Engineer: The target is a DUF2218 domain-containing protein from Actinomycetes, possibly just one domain of it: MTQQSFRQTANVTIDRPARYGKQLASHIGHKVTVDTVDNGWIAHIAGGLGSITPQASTLDLVAEGVDDASLERIKDVLERHLRKFAGELDIKVDWS

The starting antibody Fv, with its heavy and light chains, is: VH: QVQLQESGPGLVAPSQSLSITCTVSGFSLTSYSVNWVRQPPGKGLEWLGMIVVNGSTIYNSALKSRLSISKDNSKSQVFLKMNSLHTDDTARYYCARLDRFGMSYWGQGTTLTVSS VL: DIVLTQSPASLSASVGETVTITCRASGNIDDLLAWYQQKQGKSPQLLVYYADRLADGVPSRFSGSGSGTQYSLKINSLQPEDFGSYYCQHDFVEPFTFGGGTKLEIK

Modelled complex:
């Protein structure tokens, strides 16, 4: 599958990852389809998928685009809203 | 340099089918989706559909029953097919590459006239 | 499908004037809105992406703004080369629809 060439992950260190993950998923879910899964949420953005997975001390984001354009849009949507919700927190969103 | 170029039949009779080819260079169809857009004379832009990297397609819902988009990655070509043409399908047809900024690269377009 | 409604459909203005064109979305498109300029007989050209970012080579007299469902393109101090048609488009969820267009004519 060539789809892995349009996949990036950010493991965001943040207080209360489950709380921010739920807030992020809920907000995005007002605009697009968001599936609830066992360990988080999957949002359908720009033809691809944005996965939101809370862990013990990180909120793990995965952007899976159908092309380069899709990948960049998913990253932007996830990062921009998380930064707004975490405004007073000093978070780093580093995609790899 | 990124380039897209449309080629098509120019004139087609009603009820027949349209086939337009978009030939691309300067990028791979395995990395970028291609969109089709048309513009009737004197009117606005209408998004027709797209083919994504893995070959999946999404179509304008009003035209979905008549549209087919396909591609040949090895030939750097994308194909637009439209069945059951009417005179309202007279338009300039464009292909465009969607990238992180938007549809940054457009072909020159090719004119289709549907007329008896 | 998200419908984009542009206002006005046509506009007459003089060189040196400032104009604003609006684009309203039927649903929230999360700033994923682009503006295109099309001069007569030419292919469209990208002006603005992500609502407010200028594409490379676009003069600073163009600016985009907005969020959610309401967006605007502003052209300061119109030049002769700015006359033509302007289209918004979103790429938030498929289909990636265009607005109906705004024709900007010299008065």
């Amino acid at each position: 599958m060539t789809q892995q060439s349009f996949r990036q992950t950010a493991n965001v260190t943040i207080d209360r990852p489950a709380r921010y993950g739920k807030q992020l998923a809920s907000h995005i879910g007002h605009k697009v389809t968001v599936d609830t899964v066992d360990n988080g949420w999957i949002a359908h953005i720009a033809g691809g998928l944005g996965s939101i997975t809370p862990q013990a001390s990180t909120l793990d984001l995965v952007a899976e685009g159908v092309d380069d354009a899709s990948l960049e849009r998913i990253k932007d949507v996830l990062e921009r809203h998380l930064r707004k919700f975490a405004g007073e927190l000093d978070i780093k969103v580093d995609w790899s | 340099q990124v380039q897209l170029q449309e080629s098509g039949p120019g004139l087609v009779a009603p009820s027949q089918s349209l086939s337009i080819t978009c030939t691309v260079s300067g990028f791979s169809l395995t990395s970028y989706s291609v969109n089709w857009v048309r513009q009737p004379p004197g009117k606005g832009l209408e998004w027709l559909g797209m083919i994504v990297v893995n070959g999946s397609t999404i179509y304008n819902s009003a035209l979905k029953s008549r549209l087919s988009i396909s591609k040949d990655n090895s030939k750097s070509q994308v194909f637009l097919k439209m069945n059951s043409l009417h005179t309202d399908d007279t338009a300039r047809y464009y292909c465009a590459r969607l990238d992180r900024f938007g549809m940054s690269y457009w072909g020159q377009g090719t004119t289709l006239t549907v007329s008896s | 499908d998200i419908v984009l409604t542009q206002s006005p459909a046509s506009l007459s203005a003089s060189v040196g004037e400032t104009v604003t064109i609006t684009c309203r979305a039927s649903g929230n498109i999360d700033d994923l809105l682009a503006w295109y300029q099309q001069k007569q007989g030419k292919s469209p050209q990208l002006l603005v992406y992500y609502a407010d970012r200028l594409a490379d080579g676009v003069p600073s007299r163009f600016s985009g703004s907005g969020s959610g469902t309401q967006y605007s393109l502003k052209i300061n101090s119109l030049q002769p080369e700015d006359f033509g048609s302007y289209y918004c488009q979103h790429d938030f969820v498929e289909p990636f629809t265009f607005g109906g267009g705004t024709k900007l004519e010299i008065k």

Where does it sit?

Analyst: All structures and effects on binding here come from computation, not measurement, and numbering runs sequentially along each chain. The site combines helical residues, including the target's K31, R73, R80 and H81, with loops around V32, A46 and D67. The heavy chain covers the target's F6 and V66 to R73. The light chain also reaches R73, along with K31, V32, A46, G47, R80 and H81.

Engineer: What does light V93K, in CDR-L3, do?

Analyst: It is predicted to be strongly deleterious. Light V93 rests against the target's V32, whereas the mutant has no reliable docked position. A long, charged lysine probably suits that nonpolar contact poorly, especially near the target's K31.

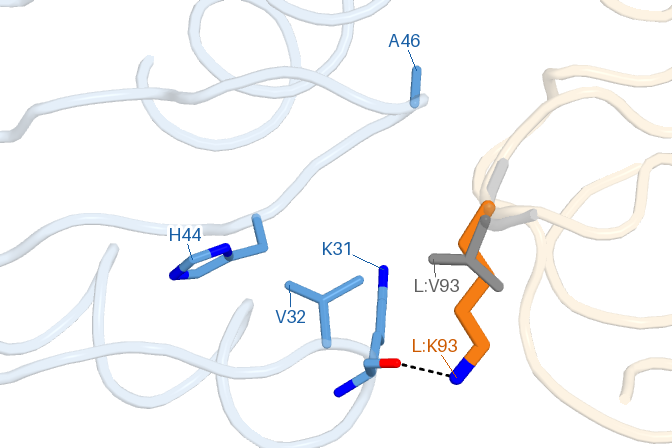
Light V93K with target K31, V32, H44 and A46; in close-ups the old side chain is gray, the new one orange and the target blue. In every panel, a dashed line is a polar contact in that particular model; the text counts only contacts that most of the models share.

Engineer: And heavy F101Y, in CDR-H3?

Analyst: Computed binding goes down. Heavy F101 only grazes the target's R73, yet adding a hydroxyl leaves the complex uncertain. So slight a contact doesn't explain the loss.

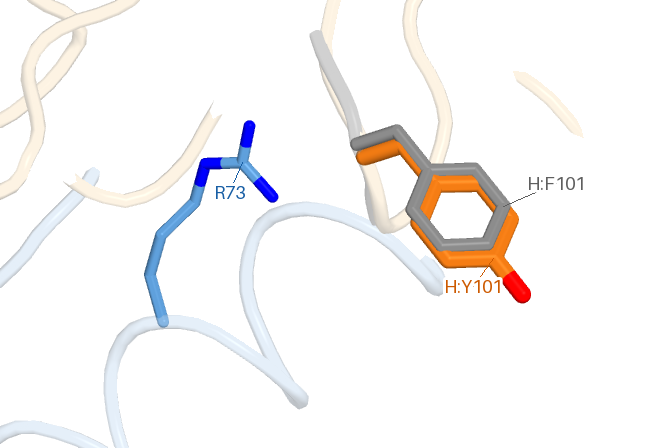
Heavy F101Y beside target R73.

Engineer: How does heavy V53T fare in CDR-H2?

Analyst: It is predicted to be neutral, so valine stays. Threonine is similar in shape, keeps valine's packing against the target's F6 and D67, and adds a hydrogen bond to the backbone of V66. That bond may only repay the cost of taking a hydroxyl out of water.

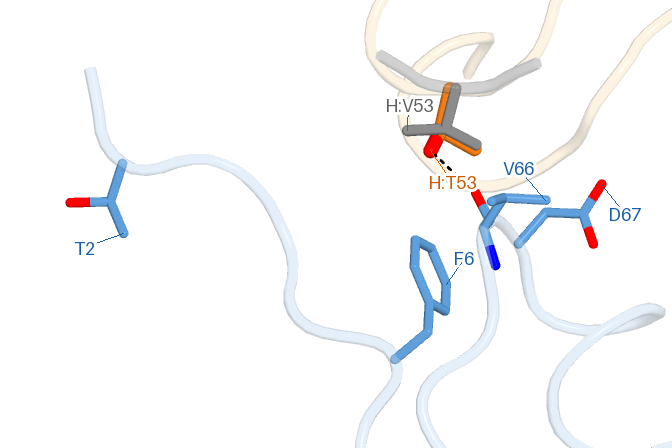
Heavy V53T with target F6, V66 and D67.

Engineer: What about heavy S31R, in CDR-H1?

Analyst: Predicted affinity is lower. The serine brushes the target's F6, D67 and D68. Arginine could in principle pair with those aspartates, but the mutant cannot be placed with confidence. It may be too bulky for this edge of the site.

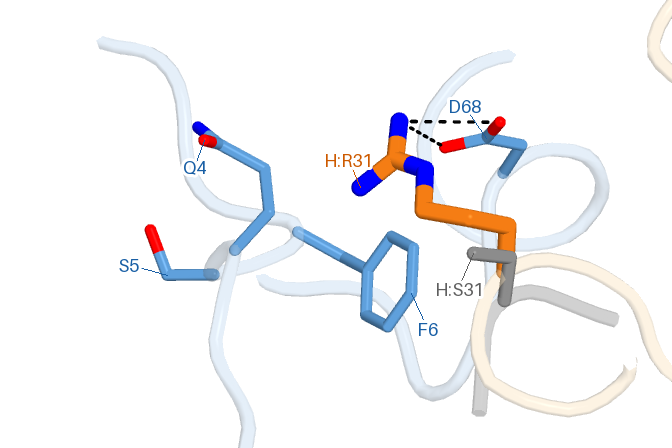
Heavy S31R with target Q4, F6 and D68.

Engineer: Suppose light V93 becomes isoleucine, V93I?

Analyst: That is expected to reduce affinity sharply. Valine's contact with the target's V32 gives way to an unsettled complex. Isoleucine is nonpolar and only one carbon larger, so the failure of both it and lysine suggests limited room, beyond any problem with charge.

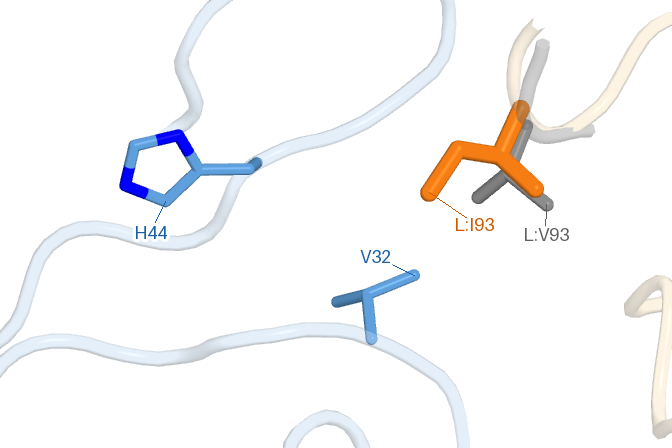
Light V93I with target V32 and H44.

Engineer: What happens with heavy D99T and light F92L together?

Analyst: The pair is computed to be favorable and becomes the best design so far. In CDR-H3, heavy T99 sheds a charge but keeps the backbone hydrogen bond to the target's R73. In CDR-L3, light L92 gives up phenylalanine's packing on the target's K31, I45 and V77, retaining V32 and the backbone bond with A46. Heavy S33 also settles against the target's D67. Neither mutation can be credited alone, but the aromatic ring is evidently dispensable.

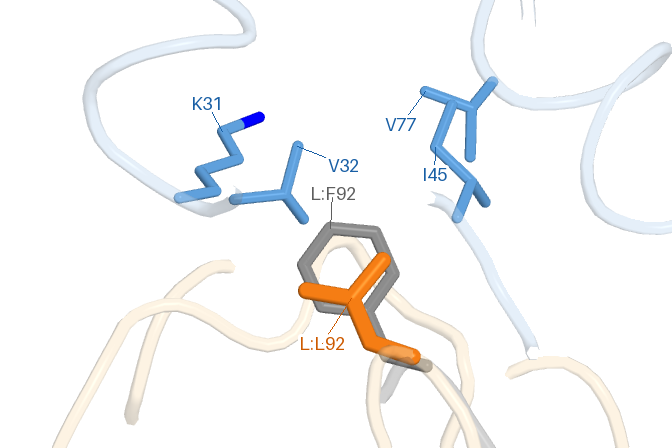
Light F92L with target K31, V32, I45 and V77.

Engineer: On that design, what do heavy S33Q, light L92F and light E94W do?

Analyst: Computed binding goes down steeply. Beforehand, heavy S33 hydrogen-bonds to the target's D67, light L92 meets V32 and A46, and light E94 bonds to the backbone of G47. The mutant has no dependable binding mode. All three side chains grow, so crowding is plausible, though the starting design accommodates F92 and no single culprit is isolated.

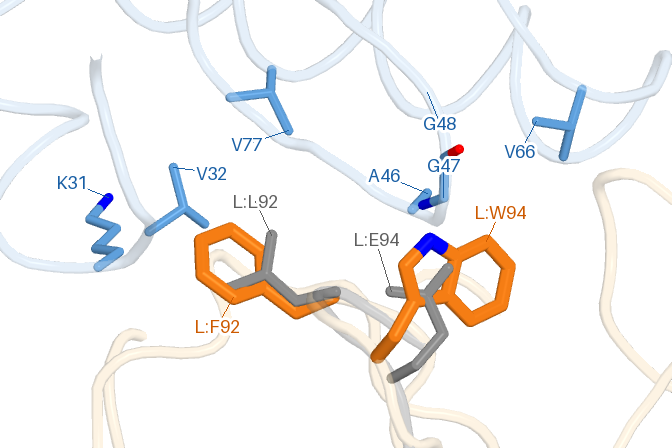
Light L92F and E94W, laid onto the earlier design's pose, with target V32, A46 and G47.

Engineer: And heavy G102A with light L32H?

Analyst: Predicted affinity is far lower. Heavy G102, in CDR-H3, skims the target's R73, and light L32, in CDR-L1, packs against it. With both changed, the placement is uncertain. Alanine may restrict the loop, or the more polar histidine may be a poor neighbor for arginine.

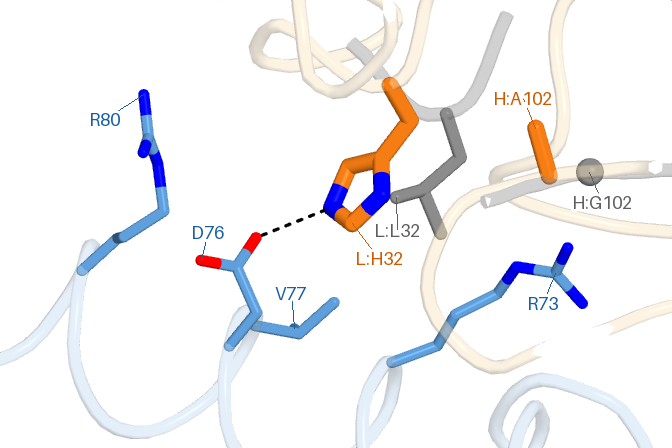
Light L32H and heavy G102A with target R73, D76, V77 and R80.

Engineer: How about heavy G102P, light D30S and light D91N?

Analyst: Together they are predicted to be highly deleterious. Light D30 forms salt bridges with the target's K31 and R80 and a hydrogen bond with H81, while light D91 pairs with R73. The mutant lacks both charges, stiffens the loop beside R73 and yields no trustworthy complex. Lost charge pairing is a likely cause, but proline could contribute.

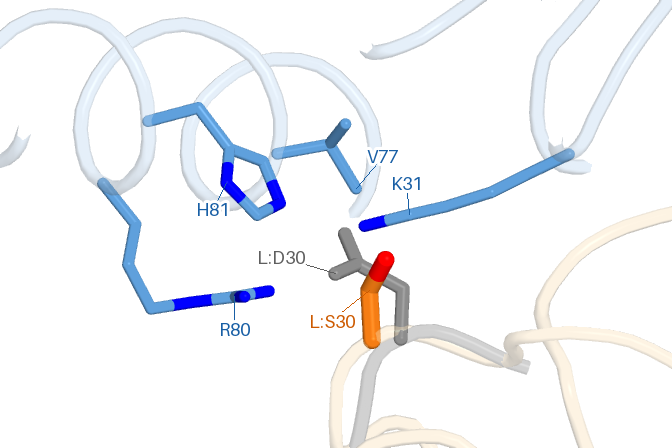
Light D30S, laid onto the earlier design's pose, with target K31, R80 and H81.

Engineer: What does heavy V53T do in the current background?

Analyst: Predicted affinity is essentially unchanged, and the mutation is not kept. Threonine again bonds to the backbone of the target's V66 and holds on to F6, but this time loses the packing on D67. An extra hydrogen bond need not bring a net gain.

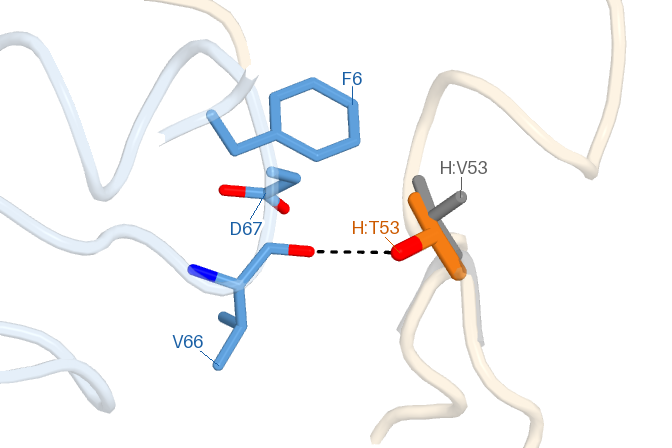
Heavy V53T with target F6, V66 and D67.

Engineer: And light D52S, in CDR-L2?

Analyst: It is expected to enhance affinity and joins the best design so far. Neither aspartate nor serine touches the target consistently, so contacts don't explain the gain. An indirect effect on charge balance or loop shape is possible.

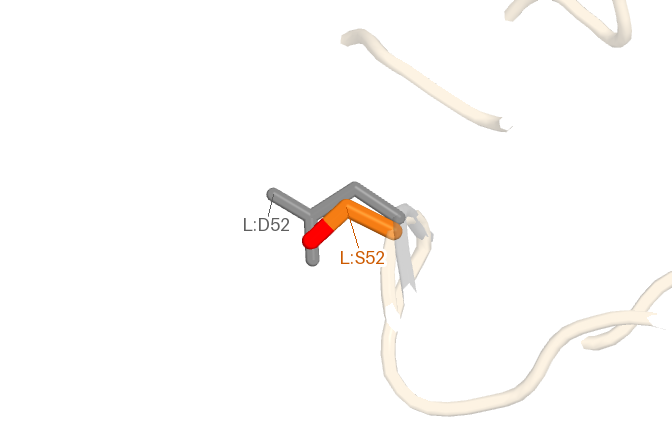
Light D52S, with no target residue close enough to be drawn.

Engineer: What comes of light E94L, in CDR-L3?

Analyst: Computed binding goes up, and this mutation is carried forward too. Glutamate's hydrogen bond to the backbone of the target's G47 is replaced by leucine packing on that residue. Glycine leaves its backbone exposed, and covering it with a nonpolar group may cost less than partly burying a charge.

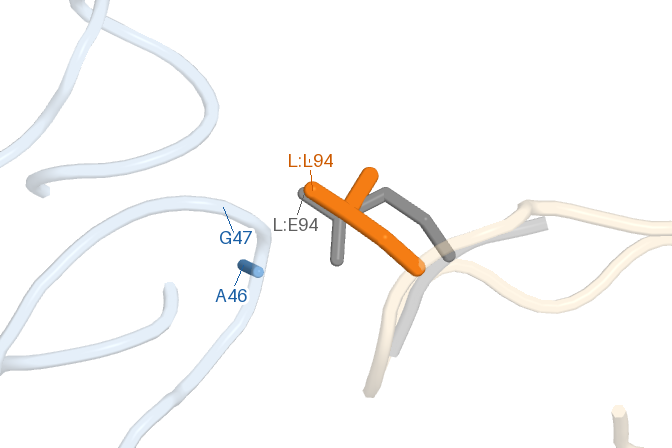
Light E94L with target A46 and G47.

Engineer: What about light L32Q?

Analyst: It is computed to be strongly unfavorable. Glutamine still packs on the target's R73, as leucine does, and adds hydrogen bonds to R73 and D76. Light Y50 gains a bond to R73 but loses its packing on D76. The new bonds apparently cannot replace a nonpolar surface against the arginine, a reading that also fits the mutant containing L32H.

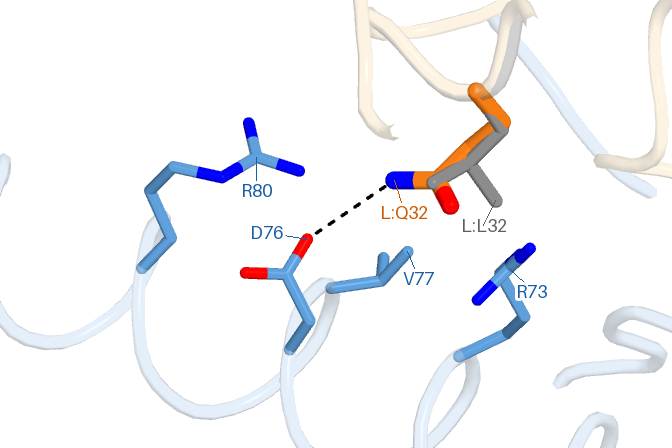
Light L32Q with target R73, D76, V77 and R80.

Engineer: And heavy S31N?

Analyst: That is predicted to be neutral, so serine remains. Both residues make only glancing contact with the target's Q4 and F6, although light Y50 picks up a hydrogen bond to R73. This position seems to accept a modest polar side chain more readily than a long, charged arginine.

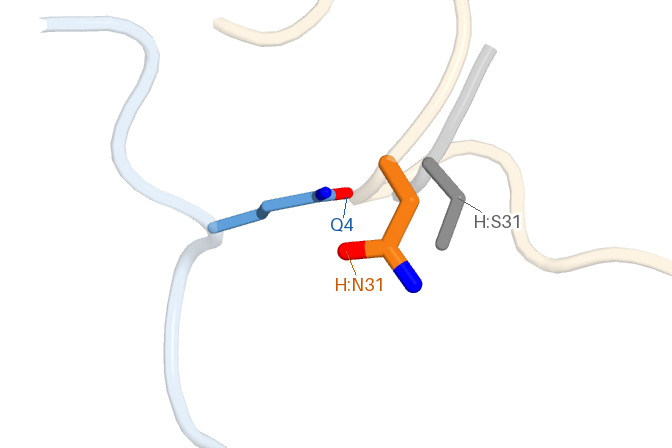
Heavy S31N beside target Q4.

Engineer: What does light L92E do?

Analyst: Predicted affinity is much lower. Leucine packs on the target's V32 and shares a backbone hydrogen bond with A46, while the glutamate mutant finds no convincing fit. The target's K31 is nearby, but V32, I45 and V77 make a greasy patch that probably accepts leucine or phenylalanine and penalizes a carboxylate.

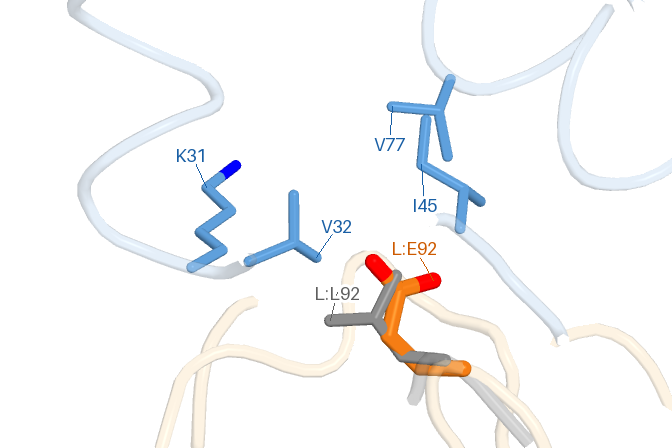
Light L92E, laid onto the earlier design's pose, with target K31, V32, I45 and V77.

Engineer: How does light D91F fare, in the same loop?

Analyst: It is expected to reduce affinity. Phenylalanine still lies against the target's R73, but the salt bridge is gone, as is light L32's packing there. Heavy S31, V53 and T99 gain contacts with the target's Q4, D67 and R73 respectively, without making up the difference. R73 appears to prefer a negative partner here.

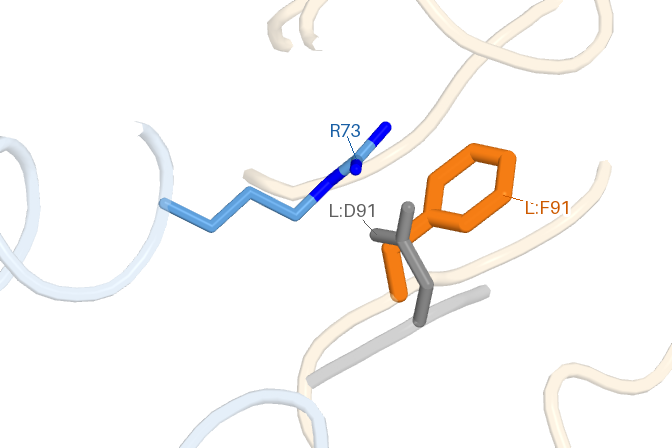
Light D91F beside target R73.

Engineer: And heavy V53P, T57A and S104D together?

Analyst: They are predicted to be beneficial, and all are kept. Heavy V53 now packs only on the target's F6, whereas proline reaches D67 too and may steady CDR-H2. Heavy positions 57, in CDR-H2, and 104, in CDR-H3, have no lasting target contact before or after. Elsewhere, light D31 gains a salt bridge to the target's R80, heavy S31 bonds to Q4, and light Y50 trades packing on D76 for a bond to R73. The credit belongs to the set.

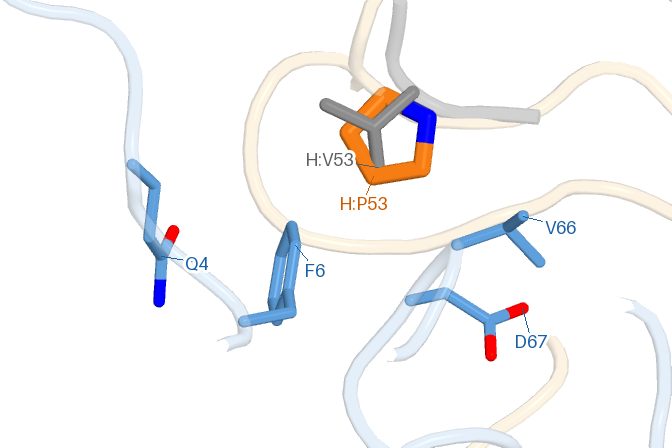
Heavy V53P with target Q4, F6, V66 and D67.

Engineer: Which design is best overall?

Analyst: That last mutant, with a confidently modelled interface and predicted affinity far higher than at the start. It carries heavy V53P, T57A, D99T and S104D, plus light D52S, F92L and E94L: VH: QVQLQESGPGLVAPSQSLSITCTVSGFSLTSYSVNWVRQPPGKGLEWLGMIVPNGSAIYNSALKSRLSISKDNSKSQVFLKMNSLHTDDTARYYCARLTRFGMDYWGQGTTLTVSS VL: DIVLTQSPASLSASVGETVTITCRASGNIDDLLAWYQQKQGKSPQLLVYYASRLADGVPSRFSGSGSGTQYSLKINSLQPEDFGSYYCQHDLVLPFTFGGGTKLEIK

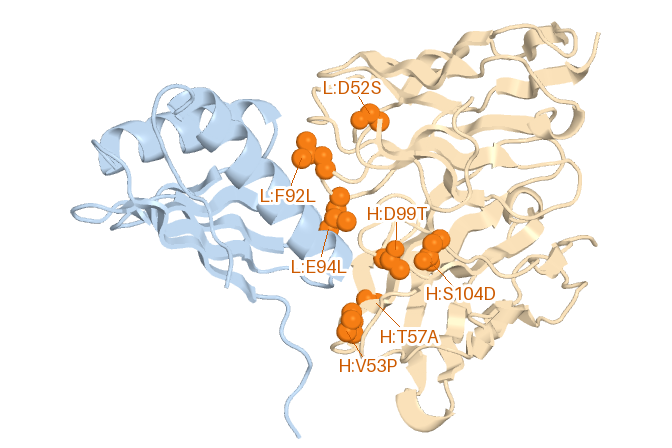
The final complex, with the target pale blue, the binder pale orange and side chains that differ from the start as orange spheres.

Engineer: So what does this target want from a binder?

Analyst: The predictions favor acidic side chains facing its basic helical residues: light D91 at R73, light D30 at K31 and R80, and light D31 at R80. D91 has the most direct support, since D30 changes only alongside other mutations. The target's R73 also favors nonpolar company from light L32, with light Y50 alongside.

CDR-L3 does best with aliphatic residues: leucine at light 92 and valine at 93 against the target's V32, and leucine at 94 over G47. On the heavy chain, S33 hydrogen-bonds to the target's D67, P53 packs on F6 and D67, and R100 pairs with D68 and E72 in the final model.

The predictions disfavor charge at light 92, anything larger than valine among the residues tried at light 93, a polar residue at light 32, arginine at heavy 31 and tyrosine at heavy 101. They favor fit over added hydrogen bonds, which bring no benefit at heavy 53 and accompany a large loss at light 32.